The starting design was an antibody Fv modelled against a tryptophanase from Mycobacteriaceae, of which the sequence shown may be a single domain. It sat along a largely helical stretch of the target, which both antibody chains touched. Every structure and outcome described here was computed, and none was measured.

Target sequence: MASASMTKVTESQLAWELADRVGARLSHEDRTAVFVDLGCGDFLSAIHRILHIVVQNQHRLPAMSLERLHIWSRIYGREPEYAPLLARVKKAPPR

Starting design: VH: QVQLKQSGPGLVQPSQSLSITCTVSGFSLTDYVIHWVRQSPGKGLEWLGVIYALGYTFYNTPFTSRLSINKDNSKSQVFFKMNSLQSNDTAIYYCARENLYSGTFLEYWGQGTLVTVSA VL: DILLTQSPVILSVSPGERVSFSCRASQSIGSNLHWYQQRTNGSPRLLIKYAKTLASGIPSRFSGSGSGTDFTLSINSVESEDIADYYCQQSYIIPYTFGAGTKLELK

Backbone model:
């Protein structure tokens, strides 16, 4: 399944990945707000906004994105704040 | 029942490599995270690194140049390899399981592998 | 790296006594602090997860408390089988780190 990856999970890479994966499902207003965050380099703000939208609208994320979010939370010290929110994110079925 | 069984003890010459296999049962490596921790008289319990369910790896800074963790999901095996061992690498090495989605605690541990680096 | 300082180094108690183990973190780690027991020749055994939640199969005489930087493990009535080393571990941020341990022994 997974290759032995040496790629680190950075906050900016994760923010852009999430925006790409959910972009078509966002309203115009939400998409604008997300891309303003990204354009300003406010990557935590973008991740925060996307996660709340995903939970509110019950969007599903791929298993890869969820694992990367959990890794991010451990690298950036976000686990206590975001673990409850991440537990509410629905996982997309495998292809 | 969950088990992590490690390959047996090793005597290693200085500057040589250590290989430990952690064979798991009662769960799938596609769903769980495996950490490596060692215990020595000089430094106590020391976190070495981790391999995540999809294969992402992270190593503690002192070990990044000489530690490699890999796995084979179909064989339920995690492979720990560390190069350039010295006497202060003498320790008991453990593999331990984390459930990515249930929490960050290390609930199940292997029996440990005593590794002695000769002088 | 987050430093975990455990005190005291050794606890000597009589059976039936209450005992407490201290762990202090060098920065706030919320509740991302876990406690392990290690008997002679054994592997670490998870006792308490997330500062205060008993792990599966752990007797109710064990309890945990604290958040932020100061954490406590307690045994309300020590039994002979509790003779072991006790370690705290933080999972707030990678790399995970452990305290140096507290040895529990009987008088």
């Amino acid at each position: 399944m997974a290759s032995a990856s040496m790629t680190k999970v950075t906050e900016s890479q994760l923010a852009w990945e999430l925006a790409d994966r959910v972009g078509a499902r966002l309203s115009h207003e939400d998409r604008t707000a997300v891309f303003v965050d990204l354009g300003c380099g406010d990557f935590l703000s973008a991740i925060h906004r996307i996660l709340h939208i995903v939970v509110q609208n019950q969007h599903r994320l791929p298993a890869m994105s969820l694992e990367r979010l959990h890794i991010w939370s451990r690298i950036y010290g976000r686990e206590p704040e975001y673990a409850p929110l991440l537990a509410r994110v629905k996982k997309a079925p495998p292809r | 029942q969950v088990q992590l069984k490690q390959s047996g003890p090793g005597l290693v010459q200085p500057s040589q490599s250590l290989s430990i296999t952690c064979t798991v049962s009662g769960f799938s490596l596609t769903d769980y995270v495996i950490h490596w921790v060692r215990q020595s008289p000089g430094k106590g319990l020391e976190w070495l690194g981790v391999i995540y369910a999809l294969g992402y790896t992270f190593y503690n800074t002192p070990f990044t140049s000489r530690l490699s963790i890999n796995k084979d999901n179909s064989k339920s095996q995690v492979f720990f390899k560390m190069n350039s061992l010295q006497s202060n690498d003498t320790a008991i090495y453990y593999c331990a399981r984390e459930n990515l989605y249930s929490g960050t605690f290390l609930e199940y541990w292997g029996q440990g592998t005593l590794v002695t680096v000769s002088a | 790296d987050i430093l975990l300082t455990q005190s005291p180094v050794i606890l000597s108690v009589s059976p039936g006594e209450r005992v407490s183990f201290s762990c202090r973190a060098s920065q706030s780690i919320g509740s991302n602090l876990h406690w392990y027991q290690q008997r002679t020749n054994g592997s670490p055994r998870l006792l308490i997860k997330y500062a205060k939640t008993l792990a599966s199969g752990i007797p109710s005489r064990f309890s945990g408390s604290g958040s932020g930087t100061d954490f406590t493990l307690s045994i309300n009535s020590v039994e002979s089988e509790d003779i072991a080393d006790y370690y705290c571990q933080q999972s707030y941020i990678i790399p995970y780190t452990f305290g140096a341990g507290t040895k529990l022994e009987l008088k």

Residues are numbered sequentially along each chain, and antibody residues are labelled heavy or light. In CDR-H2, heavy Tyr52, Leu54, Tyr56 and Phe58 covered target Met64, Glu67, Arg68, Ile71, Arg74 and Ile75, while the backbone of heavy Ala53 and Leu54 hydrogen-bonded to Glu67. In CDR-H3, heavy Glu98 formed a salt bridge with target Arg74, heavy Leu100 and Tyr101 lay over target Leu66, Glu67 and His70, and heavy Thr104 met target Glu79. Light Asn32 and Tyr50 hydrogen-bonded to that glutamate, and CDR-L3 reached target Arg74, Ile75, Gly77 and Pro80. Each mutant was built on and compared with the best design so far, called the template.

Heavy Gly55Tyr combined with light Asn32Val was predicted to impair binding. Heavy Gly55 had only grazed the target's N-terminus, and the tyrosine found no lasting partner. Light Val32 rested against target Glu79 and Pro80 but could not donate the hydrogen bond that asparagine had offered the carboxylate. That loss was a plausible cost, although the two mutations were not separated.

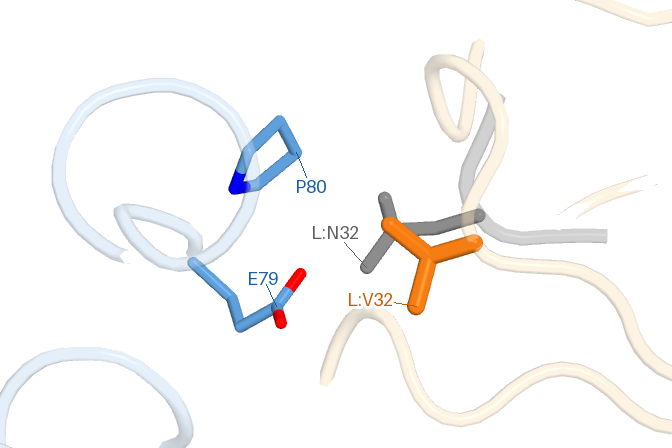
Light Asn32Val beside target Glu79 and Pro80, with the old side chain gray, the new one orange and target residues blue, as in all close-ups. Each close-up shows one of several predicted models, with close polar atoms joined by dashes; the description keeps to bonds found in a majority of the models.

Light Gly30Ser, in CDR-L1, was expected to help. The glycine had made no consistent contact, whereas the serine lay against target Pro80. A small side chain apparently extended the edge of the interface without crowding it. This mutant became the template.

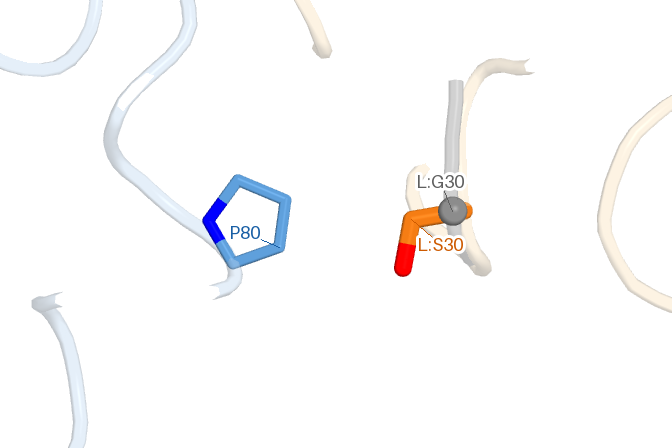
Light Gly30Ser beside target Pro80.

Heavy Gly103Gln was expected to hurt. Both residues merely brushed target Arg74. Heavy Tyr52 gained contact with target Glu67, but heavy Leu100 left target His70 and light Ile93 left target Ile75. The longer side chain may have disturbed CDR-H3 while adding no useful interaction itself, and the glycine was kept.

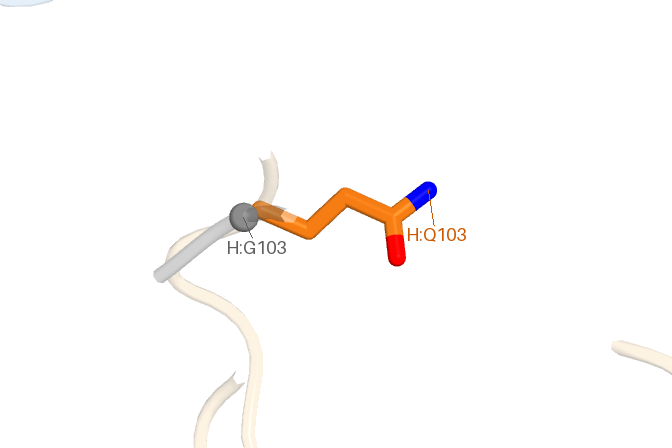
Heavy Gly103Gln, with no target residue near enough to be drawn.

With heavy Thr104Leu, binding was predicted to be greatly impaired. The threonine had nestled against target Arg74 and Glu79; the leucine held neither, and the antibody shifted on the target. Heavy Tyr52 made new contacts, but heavy Tyr56 slipped off target Arg68, heavy Tyr101 left target His70, and light Asn32 lost its bond to Glu79. A larger, nonpolar side chain seemed ill suited to a site between charged residues.

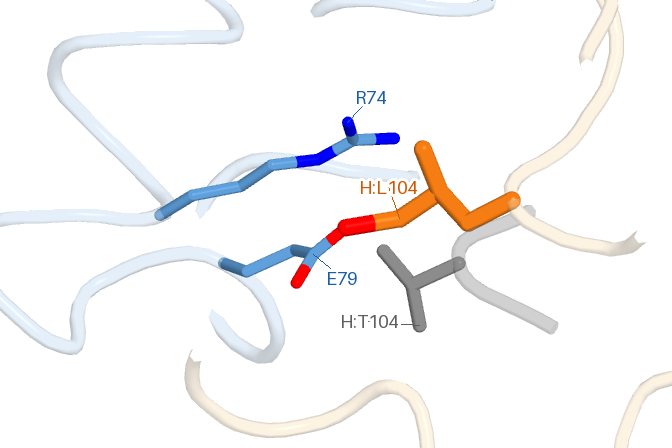
Heavy Thr104Leu with target Arg74 and Glu79.

Heavy Tyr52Ala was also expected to hurt severely. The aromatic ring had lain across target Ile71 and Arg74, while the alanine touched only Glu67. A methyl group presumably could not replace the broad surface that tyrosine offered to the isoleucine and the long arginine side chain.

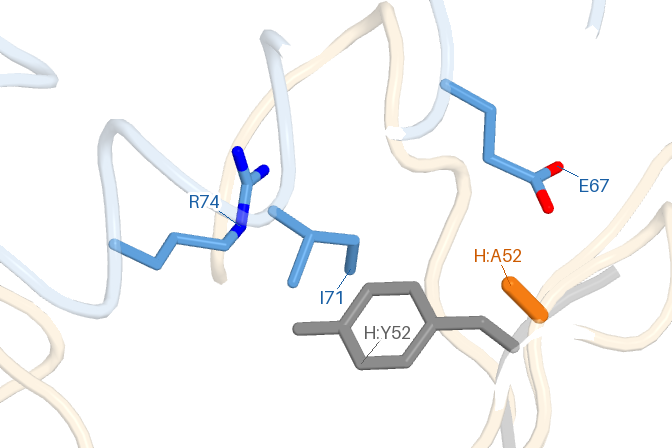
Heavy Tyr52Ala with target Glu67, Ile71 and Arg74.

Heavy Thr104Gly was predicted to impair binding greatly. The glycine lost target Glu79 and scarcely reached Arg74. In addition, light Tyr50 lost its hydrogen bond to Glu79, and heavy Tyr52 moved from Arg74 to Glu67. Since both enlarging and removing the side chain were costly, the position appeared to need a compact group, perhaps a polar one.

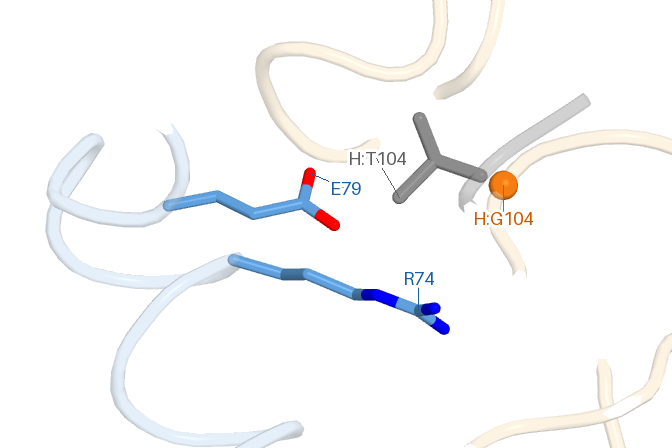
Heavy Thr104Gly with target Arg74 and Glu79.

Together, heavy Tyr52Leu and Tyr56Phe were expected to hurt considerably. Heavy Leu52 kept target Ile71 and added Glu67 but gave up Arg74, which heavy Leu100 now touched. Heavy Phe56 lost the tyrosine's contacts with target Arg68 and Ile71 and only skimmed Glu67. Either the missing ring at heavy 52 or the missing hydroxyl at heavy 56 could have been responsible, as could both.

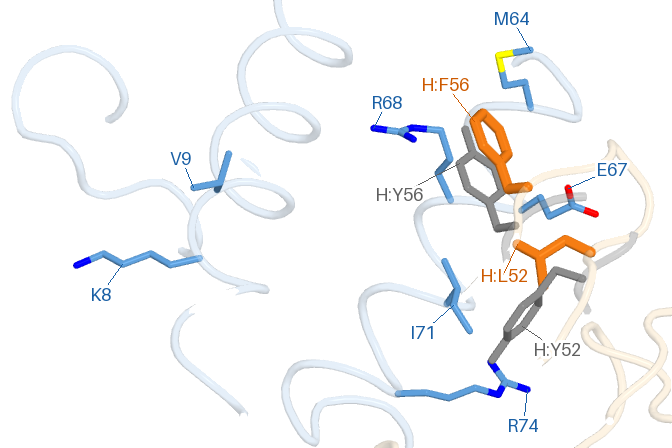
Heavy Tyr52Leu and Tyr56Phe among target residues including Glu67, Arg68, Ile71 and Arg74.

Heavy Phe58Asn combined with light Tyr92Arg was predicted to improve binding. Heavy Asn58 traded the phenylalanine's nonpolar contacts with target Met6, Ile71 and Ile75 for a hydrogen bond to the backbone of target Thr7, and heavy Tyr56 picked up Met6. Light Arg92 preserved the hydrogen bond to the backbone of target Gly77 and the contact with Pro80, though it lay less closely on Gly77. Both sites evidently accepted polar residues, but neither mutation could be credited alone. Both were carried into the template.

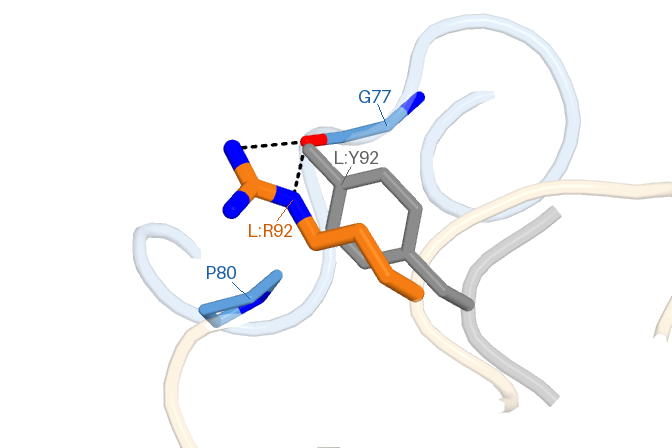
Light Tyr92Arg with target Gly77 and Pro80.

For light Tyr50Trp, in CDR-L2, the prediction was a large impairment of binding. The tyrosine had hydrogen-bonded to target Glu79, whereas the tryptophan made no persistent contact. Heavy Leu100, Tyr101 and Thr104 also parted from target Glu67, Leu66 and Glu79, respectively. The bulkier indole probably could not place its donor where the hydroxyl had been, and may have unsettled the neighbouring CDR-H3.

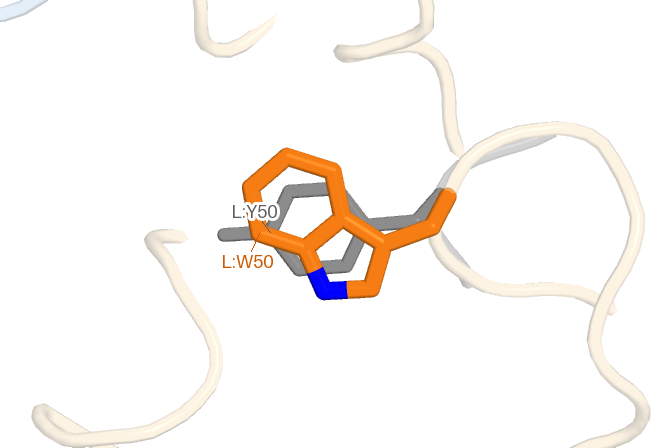
Light Tyr50Trp, with the earlier antibody laid onto the mutant's pose and no target residue near enough to be drawn.

The double mutant heavy Tyr52His and Tyr101Leu was expected to hurt badly. In the template, heavy Tyr52 covered target Glu67, Ile71 and Arg74, and heavy Tyr101 covered Leu66 and His70. The mutant could not be placed reliably on the target, so its contacts could not be interpreted. Shrinking both aromatic residues may have removed too much support along the helix, but their shares remained unknown.

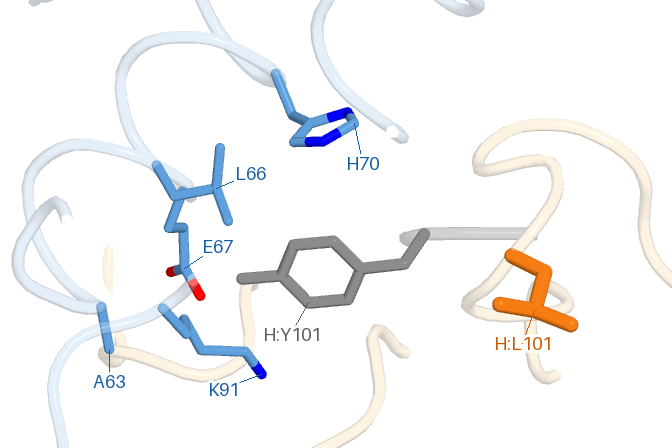
Heavy Tyr101Leu, laid onto the template's pose, with target residues including Leu66, Glu67 and His70.

Heavy Leu54Phe was predicted to improve binding. The phenylalanine retained the leucine's contacts with target Met64 and Glu67, including the backbone hydrogen bond to Glu67, and additionally reached Ala63. The larger ring probably covered more of this nonpolar patch on the helix at no cost to the existing bond. It was adopted into the template.

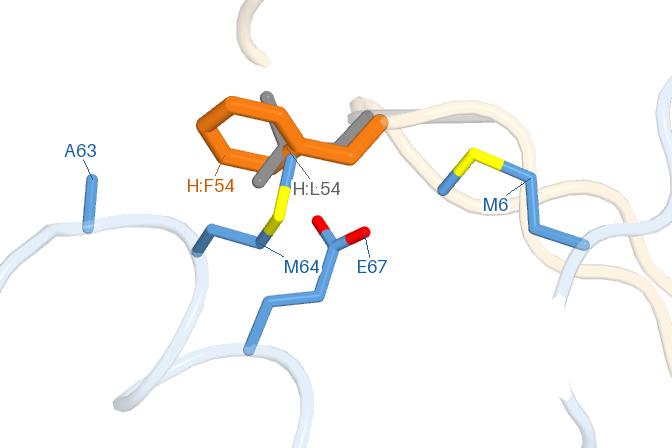
Heavy Leu54Phe with target Met6, Ala63, Met64 and Glu67.

Heavy Thr104Ser was expected to make little difference. Where the threonine had leaned on target Glu79, the serine hydrogen-bonded to it. Set beside the leucine and glycine mutants, this suggested that a small hydroxyl-bearing side chain was what mattered and that the methyl group was dispensable. The template kept threonine.

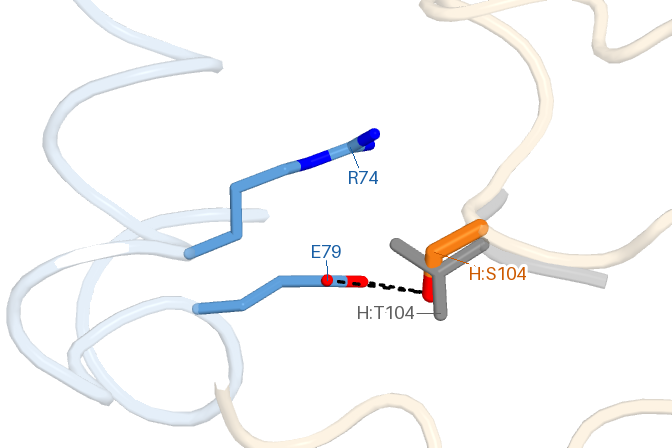
Heavy Thr104Ser with target Arg74 and Glu79.

Light Ile93Lys was predicted to impair binding. The isoleucine had sat against target Gly77, and the lysine found no stable contact. Adjacent light Ile94 lost both its main-chain hydrogen bond with target Arg74 and its contact with Ile75, and light Tyr50 released Glu79. A new bond from heavy Tyr52 to Arg74 did not compensate. A flexible, charged residue may have seated CDR-L3 less well, particularly near an arginine.

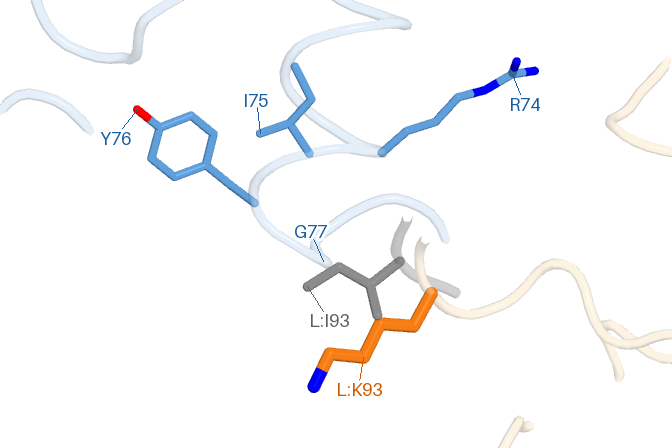
Light Ile93Lys with target Arg74, Ile75, Tyr76 and Gly77.

Heavy Gly55Ala left predicted binding essentially unchanged. Glycine had only fringe contact with target Met6 and Glu67, and alanine likewise only grazed Glu67. Heavy Tyr56 gained target Met64, while light Ile94 lost Ile75. Like the earlier tyrosine, alanine found little to engage from this peripheral position, and glycine was retained.

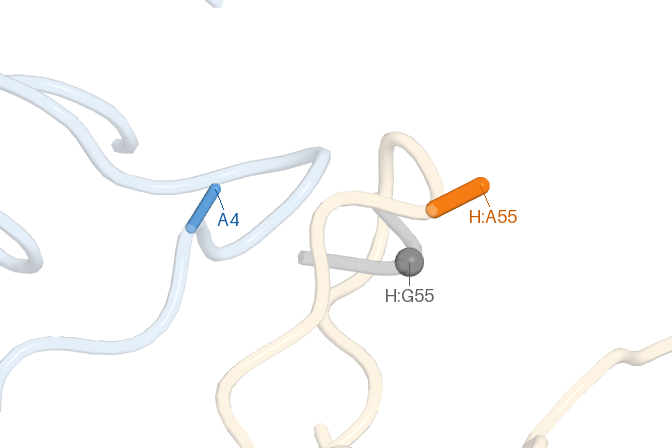
Heavy Gly55Ala with target Ala4.

Light Tyr96Asp was expected to hurt greatly. The tyrosine had hydrogen-bonded to target Arg74, and without it no dependable arrangement of the complex emerged. Although an acid might seem a natural partner for arginine, aspartate is much shorter and may have fallen short, while placing another negative charge near heavy Glu98.

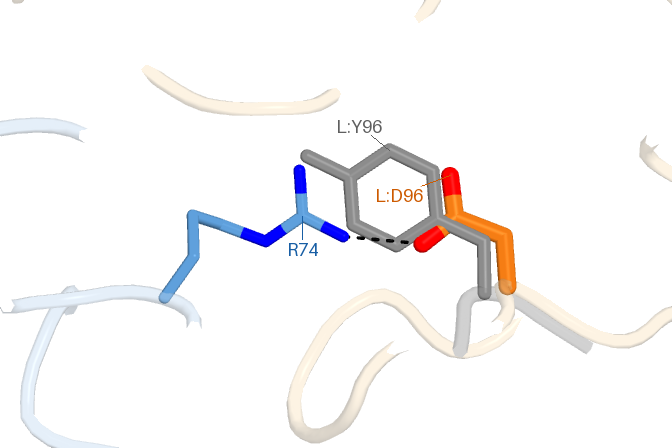
Light Tyr96Asp with target Arg74.

Heavy Leu100Gln was predicted to impair binding substantially. The leucine had fitted against target Glu67 and His70, and the glutamine engaged neither consistently. Heavy Tyr56 gained Glu67 and heavy Thr104 bonded to Arg74, but heavy Thr104 and light Asn32 both lost Glu79, and light Ser30 lost Pro80. Despite its polar neighbours, this site seemed to favor a nonpolar residue lying against their carbon atoms.

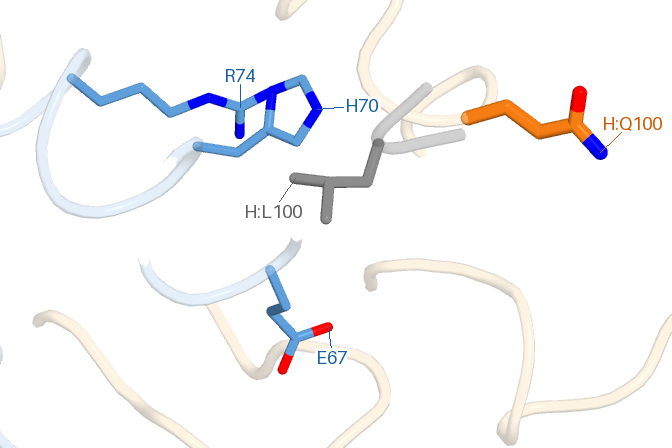
Heavy Leu100Gln with target Glu67, His70 and Arg74.

Heavy Tyr101Ser paired with light Ile93Leu was expected to hurt. The serine lost the tyrosine's contacts with target Leu66 and His70, and the leucine kept only a faint touch on Gly77. Heavy Tyr52 gained a bond to Arg74, but heavy Thr104 and light Asn32 let go of Glu79, and light Ser30 left Pro80. Both mutations reduced local contact, so the cost could not be assigned to either, and the template stood.

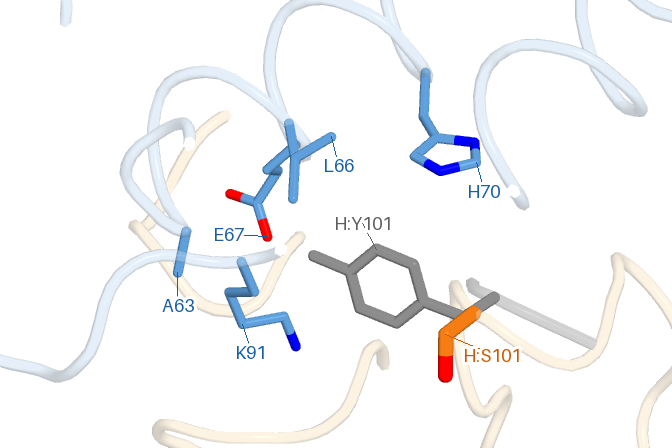
Heavy Tyr101Ser with target residues including Leu66, Glu67 and His70.

The best design overall carried heavy Leu54Phe and Phe58Asn with light Gly30Ser and Tyr92Arg. It was predicted to bind far better than the starting design, and its interface was modelled with confidence, although the bond from heavy Asn58 to target Thr7 was not among its final contacts.

Final design: VH: QVQLKQSGPGLVQPSQSLSITCTVSGFSLTDYVIHWVRQSPGKGLEWLGVIYAFGYTNYNTPFTSRLSINKDNSKSQVFFKMNSLQSNDTAIYYCARENLYSGTFLEYWGQGTLVTVSA VL: DILLTQSPVILSVSPGERVSFSCRASQSISSNLHWYQQRTNGSPRLLIKYAKTLASGIPSRFSGSGSGTDFTLSINSVESEDIADYYCQQSRIIPYTFGAGTKLELK

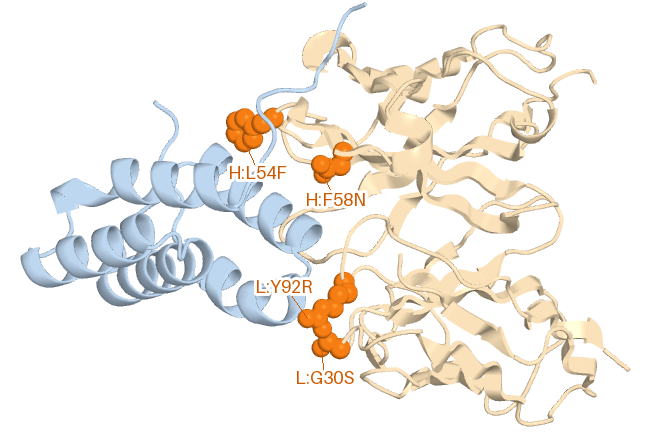
The final complex, with the target pale blue, the antibody pale orange and side chains that differ from the start as orange spheres.

Taken together, the predictions favored broad aromatic and nonpolar cover along the target helix: phenylalanine at heavy 54 over Ala63 and Met64, tyrosine at heavy 52 over Glu67 and Ile71, and leucine at heavy 100 against Glu67 and His70. The tyrosines at heavy 56 and 101 also belonged to this surface, though they were changed only in double mutants. Target Arg74 was held by heavy Glu98, light Tyr96 and the backbone of light Ile94. Target Glu79 was best served by the neutral donors light Tyr50 and Asn32, with threonine or serine at heavy 104. Around target Gly77 and Pro80, the predictions favored isoleucine at light 93 and serine at light 30, while arginine at light 92 and asparagine at heavy 58 were supported only as a pair. They argued against shrinking heavy Tyr52 or light Tyr96, enlarging heavy Gly103 or light Tyr50, putting polar or charged residues at heavy 100 or light 93, and giving up the small hydroxyl-bearing side chain at heavy 104.